Mutations in a minibinder designed against a Symbiodinium Fe2OG dioxygenase domain-containing protein

Target sequence: MRAVCGLQAKTRRGELRSTVGASWTTTFLHTNGEFQKREPELVSRIRALAAKVNCEEGWSMPVEEGNLRCIEHHEYLNGGGLADHHHRDTGSLVTIDLMLSEASSGGEFCTLEADGLLREHDFHRGDAIVFPSHKPHSVGQITSGRRSVLIVEIWPGLPRSCAHRCVGDPEAACDFGVMDSARENMRYLFAR

Starting binder, 83 residues: MKKRYDGDSSFEDLIAYLDDILSDLESGGGGGFIIRNPYDVDFDDDDFDLYDYLDSDDYDDPDSPAFRRFISRMPVTYVRPRR

The two are predicted to dock like this:
Amino acid sequence: MRAVCGLQAKTRRGELRSTVGASWTTTFLHTNGEFQKREPELVSRIRALAAKVNCEEGWSMPVEEGNLRCIEHHEYLNGGGLADHHHRDTGSLVTIDLMLSEASSGGEFCTLEADGLLREHDFHRGDAIVFPSHKPHSVGQITSGRRSVLIVEIWPGLPRSCAHRCVGDPEAACDFGVMDSARENMRYLFAR
Amino acid sequence: MKKRYDGDSSFEDLIAYLDDILSDLESGGGGGFIIRNPYDVDFDDDDFDLYDYLDSDDYDDPDSPAFRRFISRMPVTYVRPRR
């Protein structure tokens, strides 16, 4: 991490093309294990939050055996968003979304629900939202201000150190059989 | 105290902000309140076969009723600071 006046650990602009171009800036804080080395206690506290939710909700996912897939800061500027309503964190077990700074308007965290409708969530600065990573979610277009979140994903793969998105990346540095793991991960949610 | 984190913030500012957020979520006797998603729609019944669904062409079809039953088992959970 080389930040002096802002996060200068360099980022790849995330664009997920769907019906409307998504636009945000991602800082991959987990790169080369830097965040984990510098702030092991914060990582432990975030993982404890996920484990608590997993246990109390009865998801029974193996989150304690999982590894840190990513710690990402996402910043959405005016006109940005994640318009793909079917976006999900394929391959991960659980996602933790920490609201750092809310947009002045727009930027609603949304999920696609079983009735086929999008639900806007009342997600405020200082809240955490924790969900099984395959839950479809999206971010409404920012119409004023900036939206910042910290995203942490835990997965059954190896600890990730790369500074790019692994899903859909053919470079193999992040390879762990994403689709096979996705099917295995979802079995836990349907076990009785 | 800085209440917002953005692209102009330093790494040290982020760490301090995360510490504050996590401390607030942890306060009140072992953590914040877990709040279940109020939009829970109950489609659970014994007719849904997960393994057939996972092997089907409907797995990623958002318009299929099977896909919608699948996502009904994935609630979103809030953790909020104690008031």

The starting binder covers several neighbouring parts of the target. Its first helix lies against target F35, L42 and I46, with acidic side chains facing target R38 and R45. Its last strand pairs with the target strand running from A128 to V130, while its second and third helices meet the target helix carrying R183, M186 and F190. All structures and binding outcomes here come from computation, and none is measured.

With Y5F, the binder is predicted to perform like the best design so far, here the starting design. The loop residue still packs against target H73 and L100, although its backbone hydrogen bond to target S148 is lost. The hydroxyl appears dispensable, and the mutation is not kept.

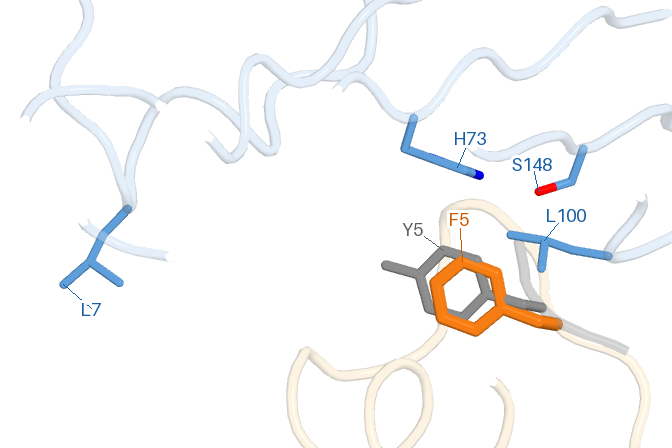
Y5F beside target H73, L100 and S148, with the old side chain gray, the new one orange and target residues blue. Only one of the repeated predictions is pictured each time, with dashes for its possible hydrogen bonds; some don't hold up in repeat predictions, and the text doesn't count them.

P62E and T77V together strengthen predicted binding. Binder E62, in a loop, adds a hydrogen bond to target H86, which the proline only packed against. In the last strand, V77 keeps the backbone pairing with target V130 and the packing on target V53 and E57, and also reaches target W59. Replacing a hydroxyl with a methyl plausibly suits these largely nonpolar surroundings, but neither mutation is tested alone. Both are carried forward.

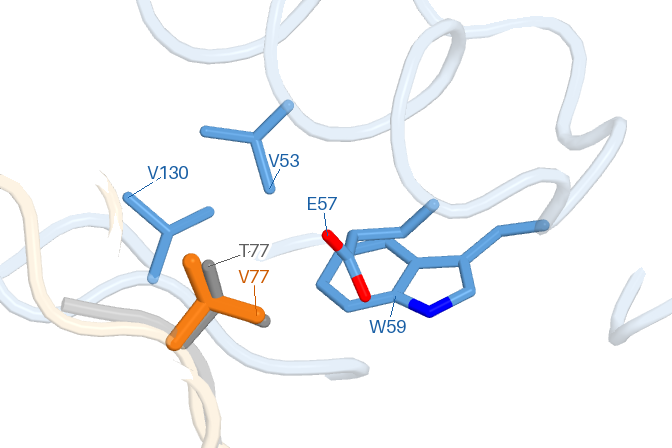
T77V with target V53, E57, W59 and V130.

If the binder acquires F11Y, the complex is expected to be about as stable as before. This first-helix ring stays against target V4, C5 and F35 and gains a hydrogen bond to target E39, but leaves target L7 and R38. The gain and losses may cancel, and F11 stays.

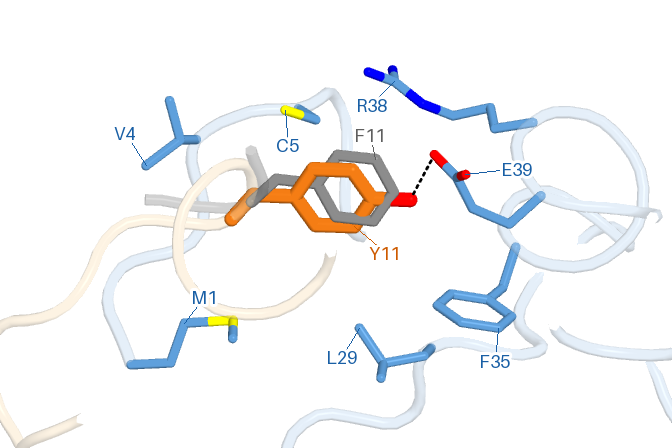
F11Y with target V4, C5, F35, R38 and E39.

The P75A mutant is predicted to match the best design so far. Proline, in the loop before the last strand, packs against target W59, whereas alanine only grazes it and its neighbours. That contact seems to contribute little, and the mutation is set aside.

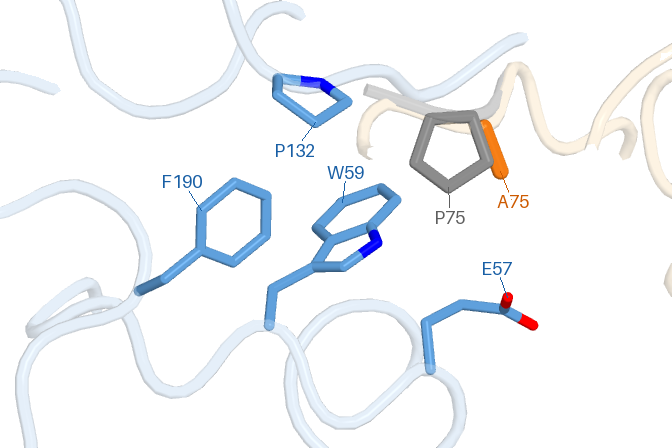
P75A with target E57, W59 and P132.

E26Q leaves predicted binding essentially unchanged. The salt bridge from the first helix to target R45 gives way to packing on that arginine and a hydrogen bond to its backbone. Charge may be optional here because binder D19 also pairs with target R45. E26 is retained.

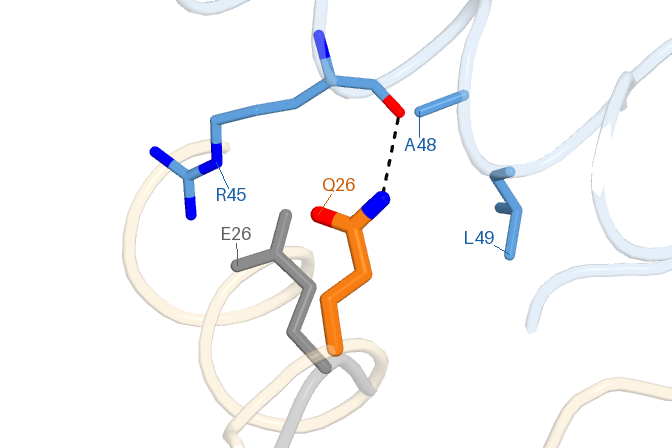
E26Q with target R45, A48 and L49.

Should the binder take on Y51W, the modelled complex becomes less stable. The tyrosine, in the second helix, packs against target R187 and hydrogen bonds to its backbone, while tryptophan finds no lasting contact. The E26Q mutant loses the same hydrogen bond without penalty, so a poor fit of the larger ring is the likelier cause. The mutation is dropped.

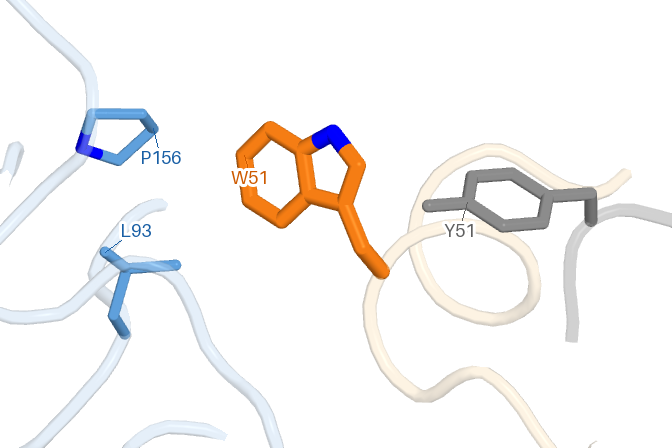
Y51W near target L93 and P156, with the old binder laid onto the new pose.

Carrying F11K, the binder is predicted to do about as well as the best design so far. Lysine gives up the ring's packing on target V4, C5, L7, F35 and R38 and touches target L29 instead. Contacts gained elsewhere, such as binder D8 pairing with target R146, may compensate, but position 11 does not appear to need a ring. The mutation is not adopted.

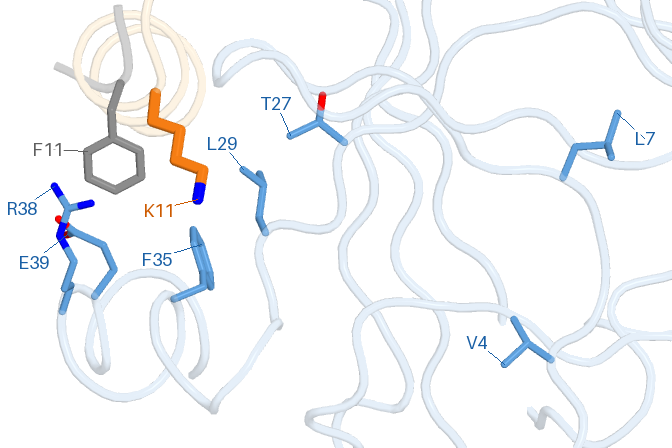
F11K with target L7, L29, F35 and R38.

Y17E and R73Y together make no clear difference to predicted binding. In the first helix, E17 still packs on target L100 and trades a hydrogen bond to its backbone for a salt bridge with target R125. In the third helix, Y73 lies against target F190 as the arginine did. Both replacements keep their partners, which may explain the tolerance, and neither is kept.

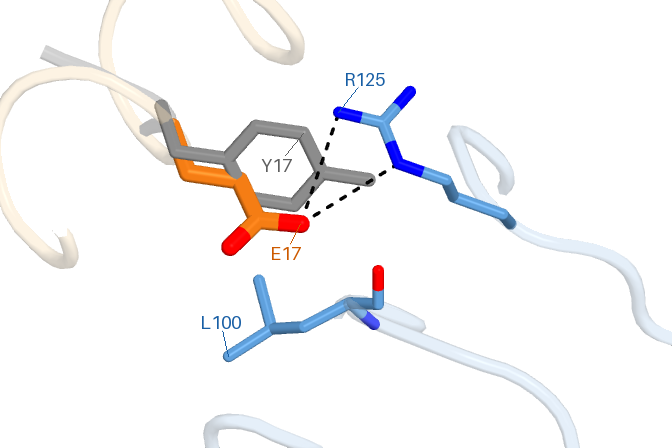
Y17E with target L100 and R125.

With R68L in the binder, the complex is expected to be more stable. This third-helix position moves from target A114 to target H86, and nearby binder F67, I71 and S72 gain contacts with target A182, R88 and E113, respectively. The second helix loses some contacts. Removing a positive charge near target R88 may let the third helix settle more favorably. The mutation is carried forward.

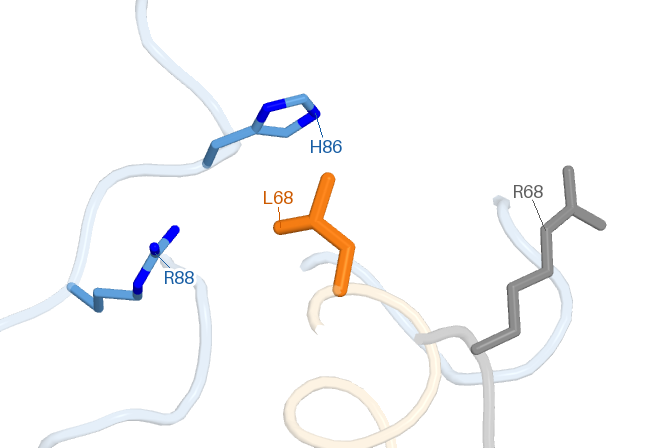
R68L with target H86 and R88, with the old binder laid onto the new pose.

The D60I mutant is predicted to outperform the best design so far. The loop aspartate only brushes target R183 and the isoleucine has no persistent partner, so direct contacts do not explain the gain. Binder V41, F43 and F48 newly pack on target D115, A114 and M186, respectively, suggesting an indirect effect on the loops. This mutation is also kept.

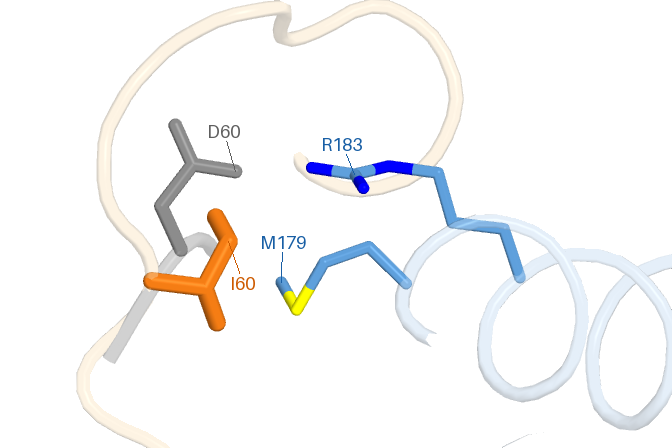
D60I with target M179 and R183.

Y78T weakens predicted binding. The tyrosine, in the last strand, packs against target F123 and I129. Threonine keeps target I129, touches target D127 and hydrogen bonds to the backbone of target D122, but loses target F123. Binder N37 and Y39 also lose their hydrogen bonds to the target. The large ring probably both covers nonpolar surface and supports that neighbouring loop, and it is retained.

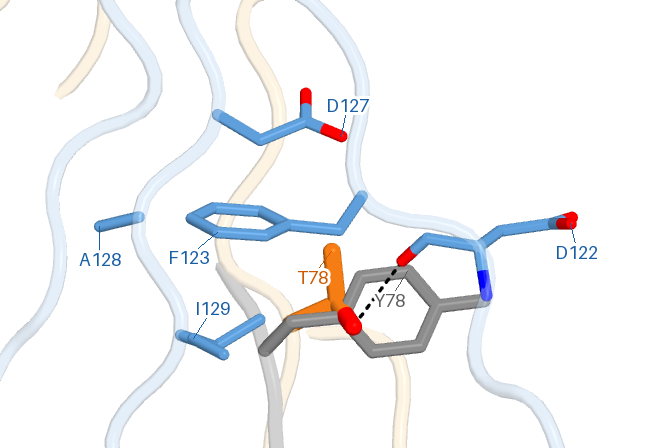
Y78T with target D122, F123, D127 and I129.

If F11Y and I15V are introduced together, the modelled complex is about as stable as before. Binder Y11 again hydrogen bonds to target E39, while the shorter V15, one helical turn along, keeps target E39 and L42 but no longer reaches target F35. This part of the helix seems to tolerate modest repacking. Neither mutation is adopted.

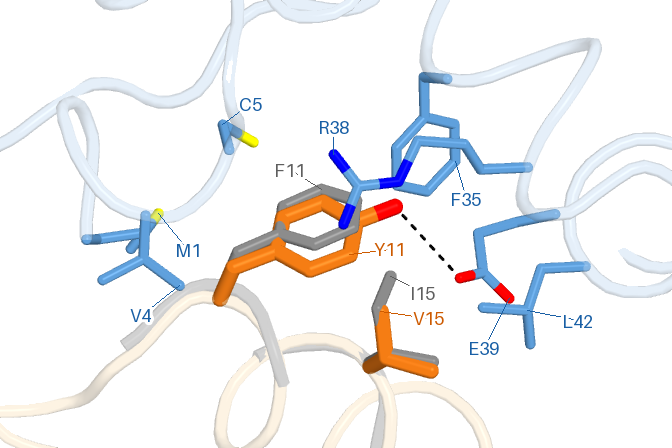
F11Y and I15V with target F35, R38, E39 and L42.

Given F11Y and M74L, the binder is predicted to perform on a par with the best design so far. Binder Y11 makes the same hydrogen bond to target E39. In the loop after the third helix, L74 reproduces the methionine's packing on target P132, H134, K135, N185, L189 and F190, and its backbone hydrogen bond to target K135. Either flexible nonpolar side chain appears to fit, and the pair is not kept.

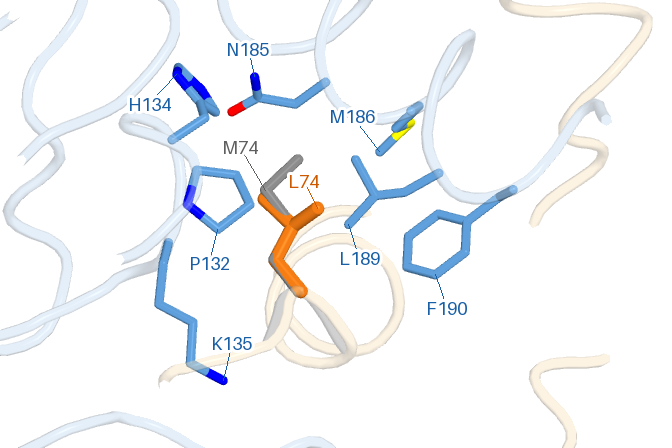
M74L with target P132, H134, K135, L189 and F190.

E12R and P38E together reduce predicted binding. Binder R12 loses the salt bridge to target R38 and puts a like charge in its vicinity. Binder E38 makes no stable contact where the loop proline skimmed target H121, and adjacent binder N37 loses its hydrogen bond to target E113. The two preceding mutants lose that salt bridge at no cost, so charge repulsion or a looser loop is more plausible, though the effects cannot be separated. Both mutations are dropped.

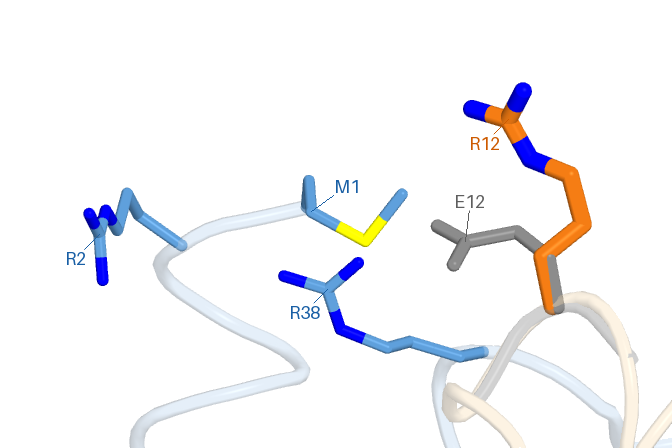
E12R with target M1, R2 and R38.

With M1L, the complex is expected to keep about the same stability. Neither residue at the binder's N terminus holds a contact with the target, consistent with a position outside the interface. M1 stays.

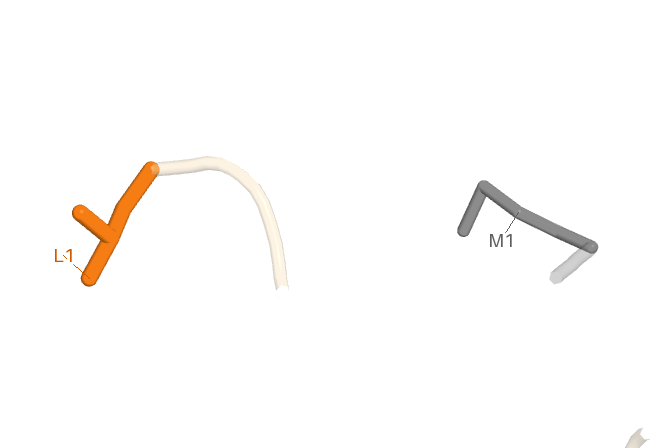
M1L, with the old binder laid onto the new pose and no target residue close enough to be drawn.

The D52E mutant is predicted to behave like the best design so far. This second-helix position makes no sustained contact with either side chain, and the charge is conserved. The mutation is not kept.

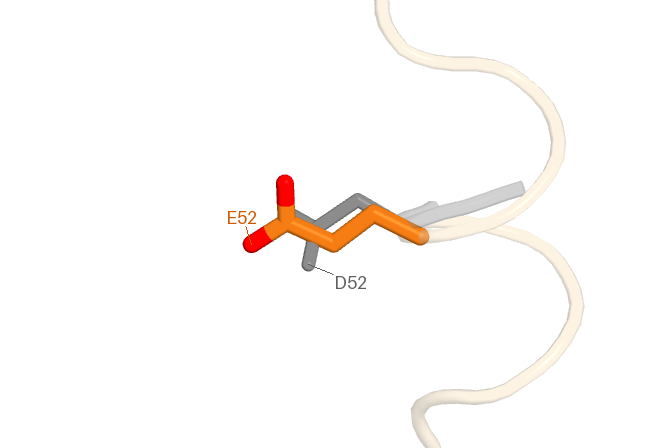
D52E, with no target residue close enough to be drawn.

L25V greatly weakens predicted binding. The leucine, in the first helix, only lightly touches target L49, L98, G126 and A128, and valine stays near target L49 alone. Along the helix, binder Y17 loses its hydrogen bond to target L100 and its packing on target R125, and binder L18 leaves target F35. Such faint direct contacts hardly account for the size of the drop. Valine is shorter, beta-branched and less favorable in helices, so it may disturb how the whole helix sits. L25 is retained.

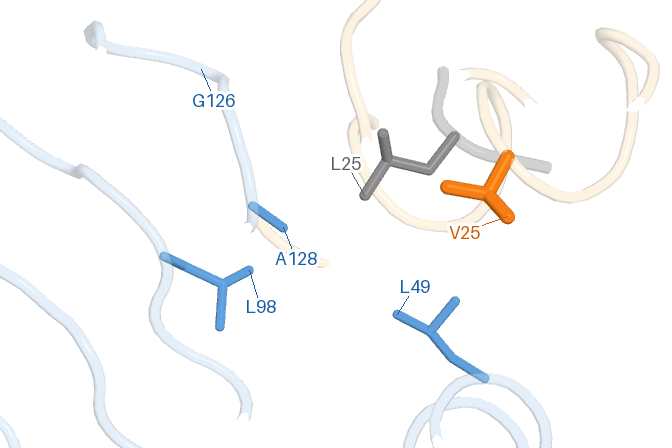
L25V with target L49, L98, G126 and A128.

If the binder acquires I34L, the modelled complex is about as stable as before. This first-strand position keeps its packing on target V53 and E56 and adds target K52. The two isomers seem interchangeable here, and I34 stays.

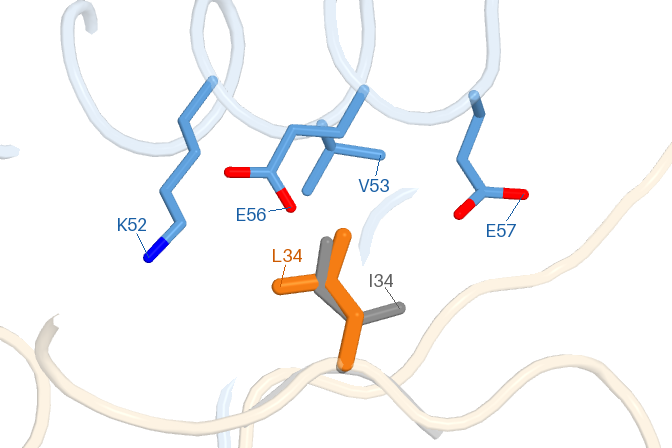
I34L with target K52, V53, E56 and E57.

The best design overall carries D60I, P62E, R68L and T77V. It is predicted to bind far better than the starting design, with a confidently modelled interface.

Final binder: MKKRYDGDSSFEDLIAYLDDILSDLESGGGGGFIIRNPYDVDFDDDDFDLYDYLDSDDYIDEDSPAFLRFISRMPVVYVRPRR

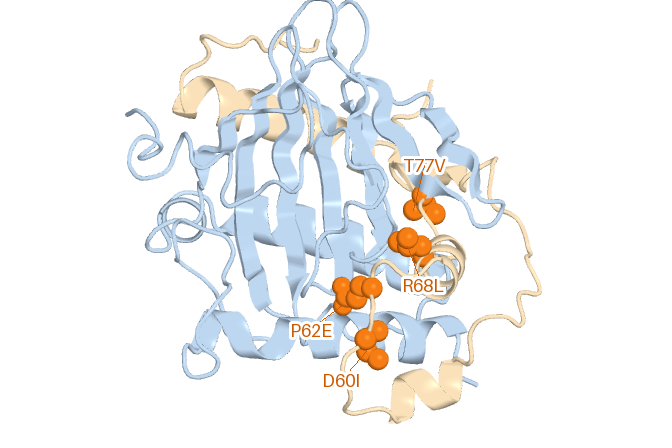
The final complex, with the target pale blue, the binder pale orange and the side chains that differ from the start as orange spheres.

The predictions favor a binder that pairs a strand with target A128 to V130 and covers the nonpolar surface around it. That strand does best with a large aromatic residue at binder position 78, against target F123 and I129. Valine at 77 fits beside target V53 and W59, although its benefit is seen only together with glutamate at 62. In the first helix, the models favor leucine at 25, with nonpolar binder residues 15, 18 and 22 against target F35, L42 and I46 and acidic residues facing target R38 and R45. Further along, they favor tyrosine at 51, isoleucine at 60, leucine at 68 beside target H86, and methionine or leucine at 74 between target P132 and F190.

Binder positions 1, 5, 11, 26, 34, 52 and 75 tolerate the replacements tried, and an added hydrogen bond at 11 brings no predicted gain. The changes to avoid are valine at 25 above all, threonine at 78, tryptophan at 51, and arginine at 12 combined with glutamate at 38.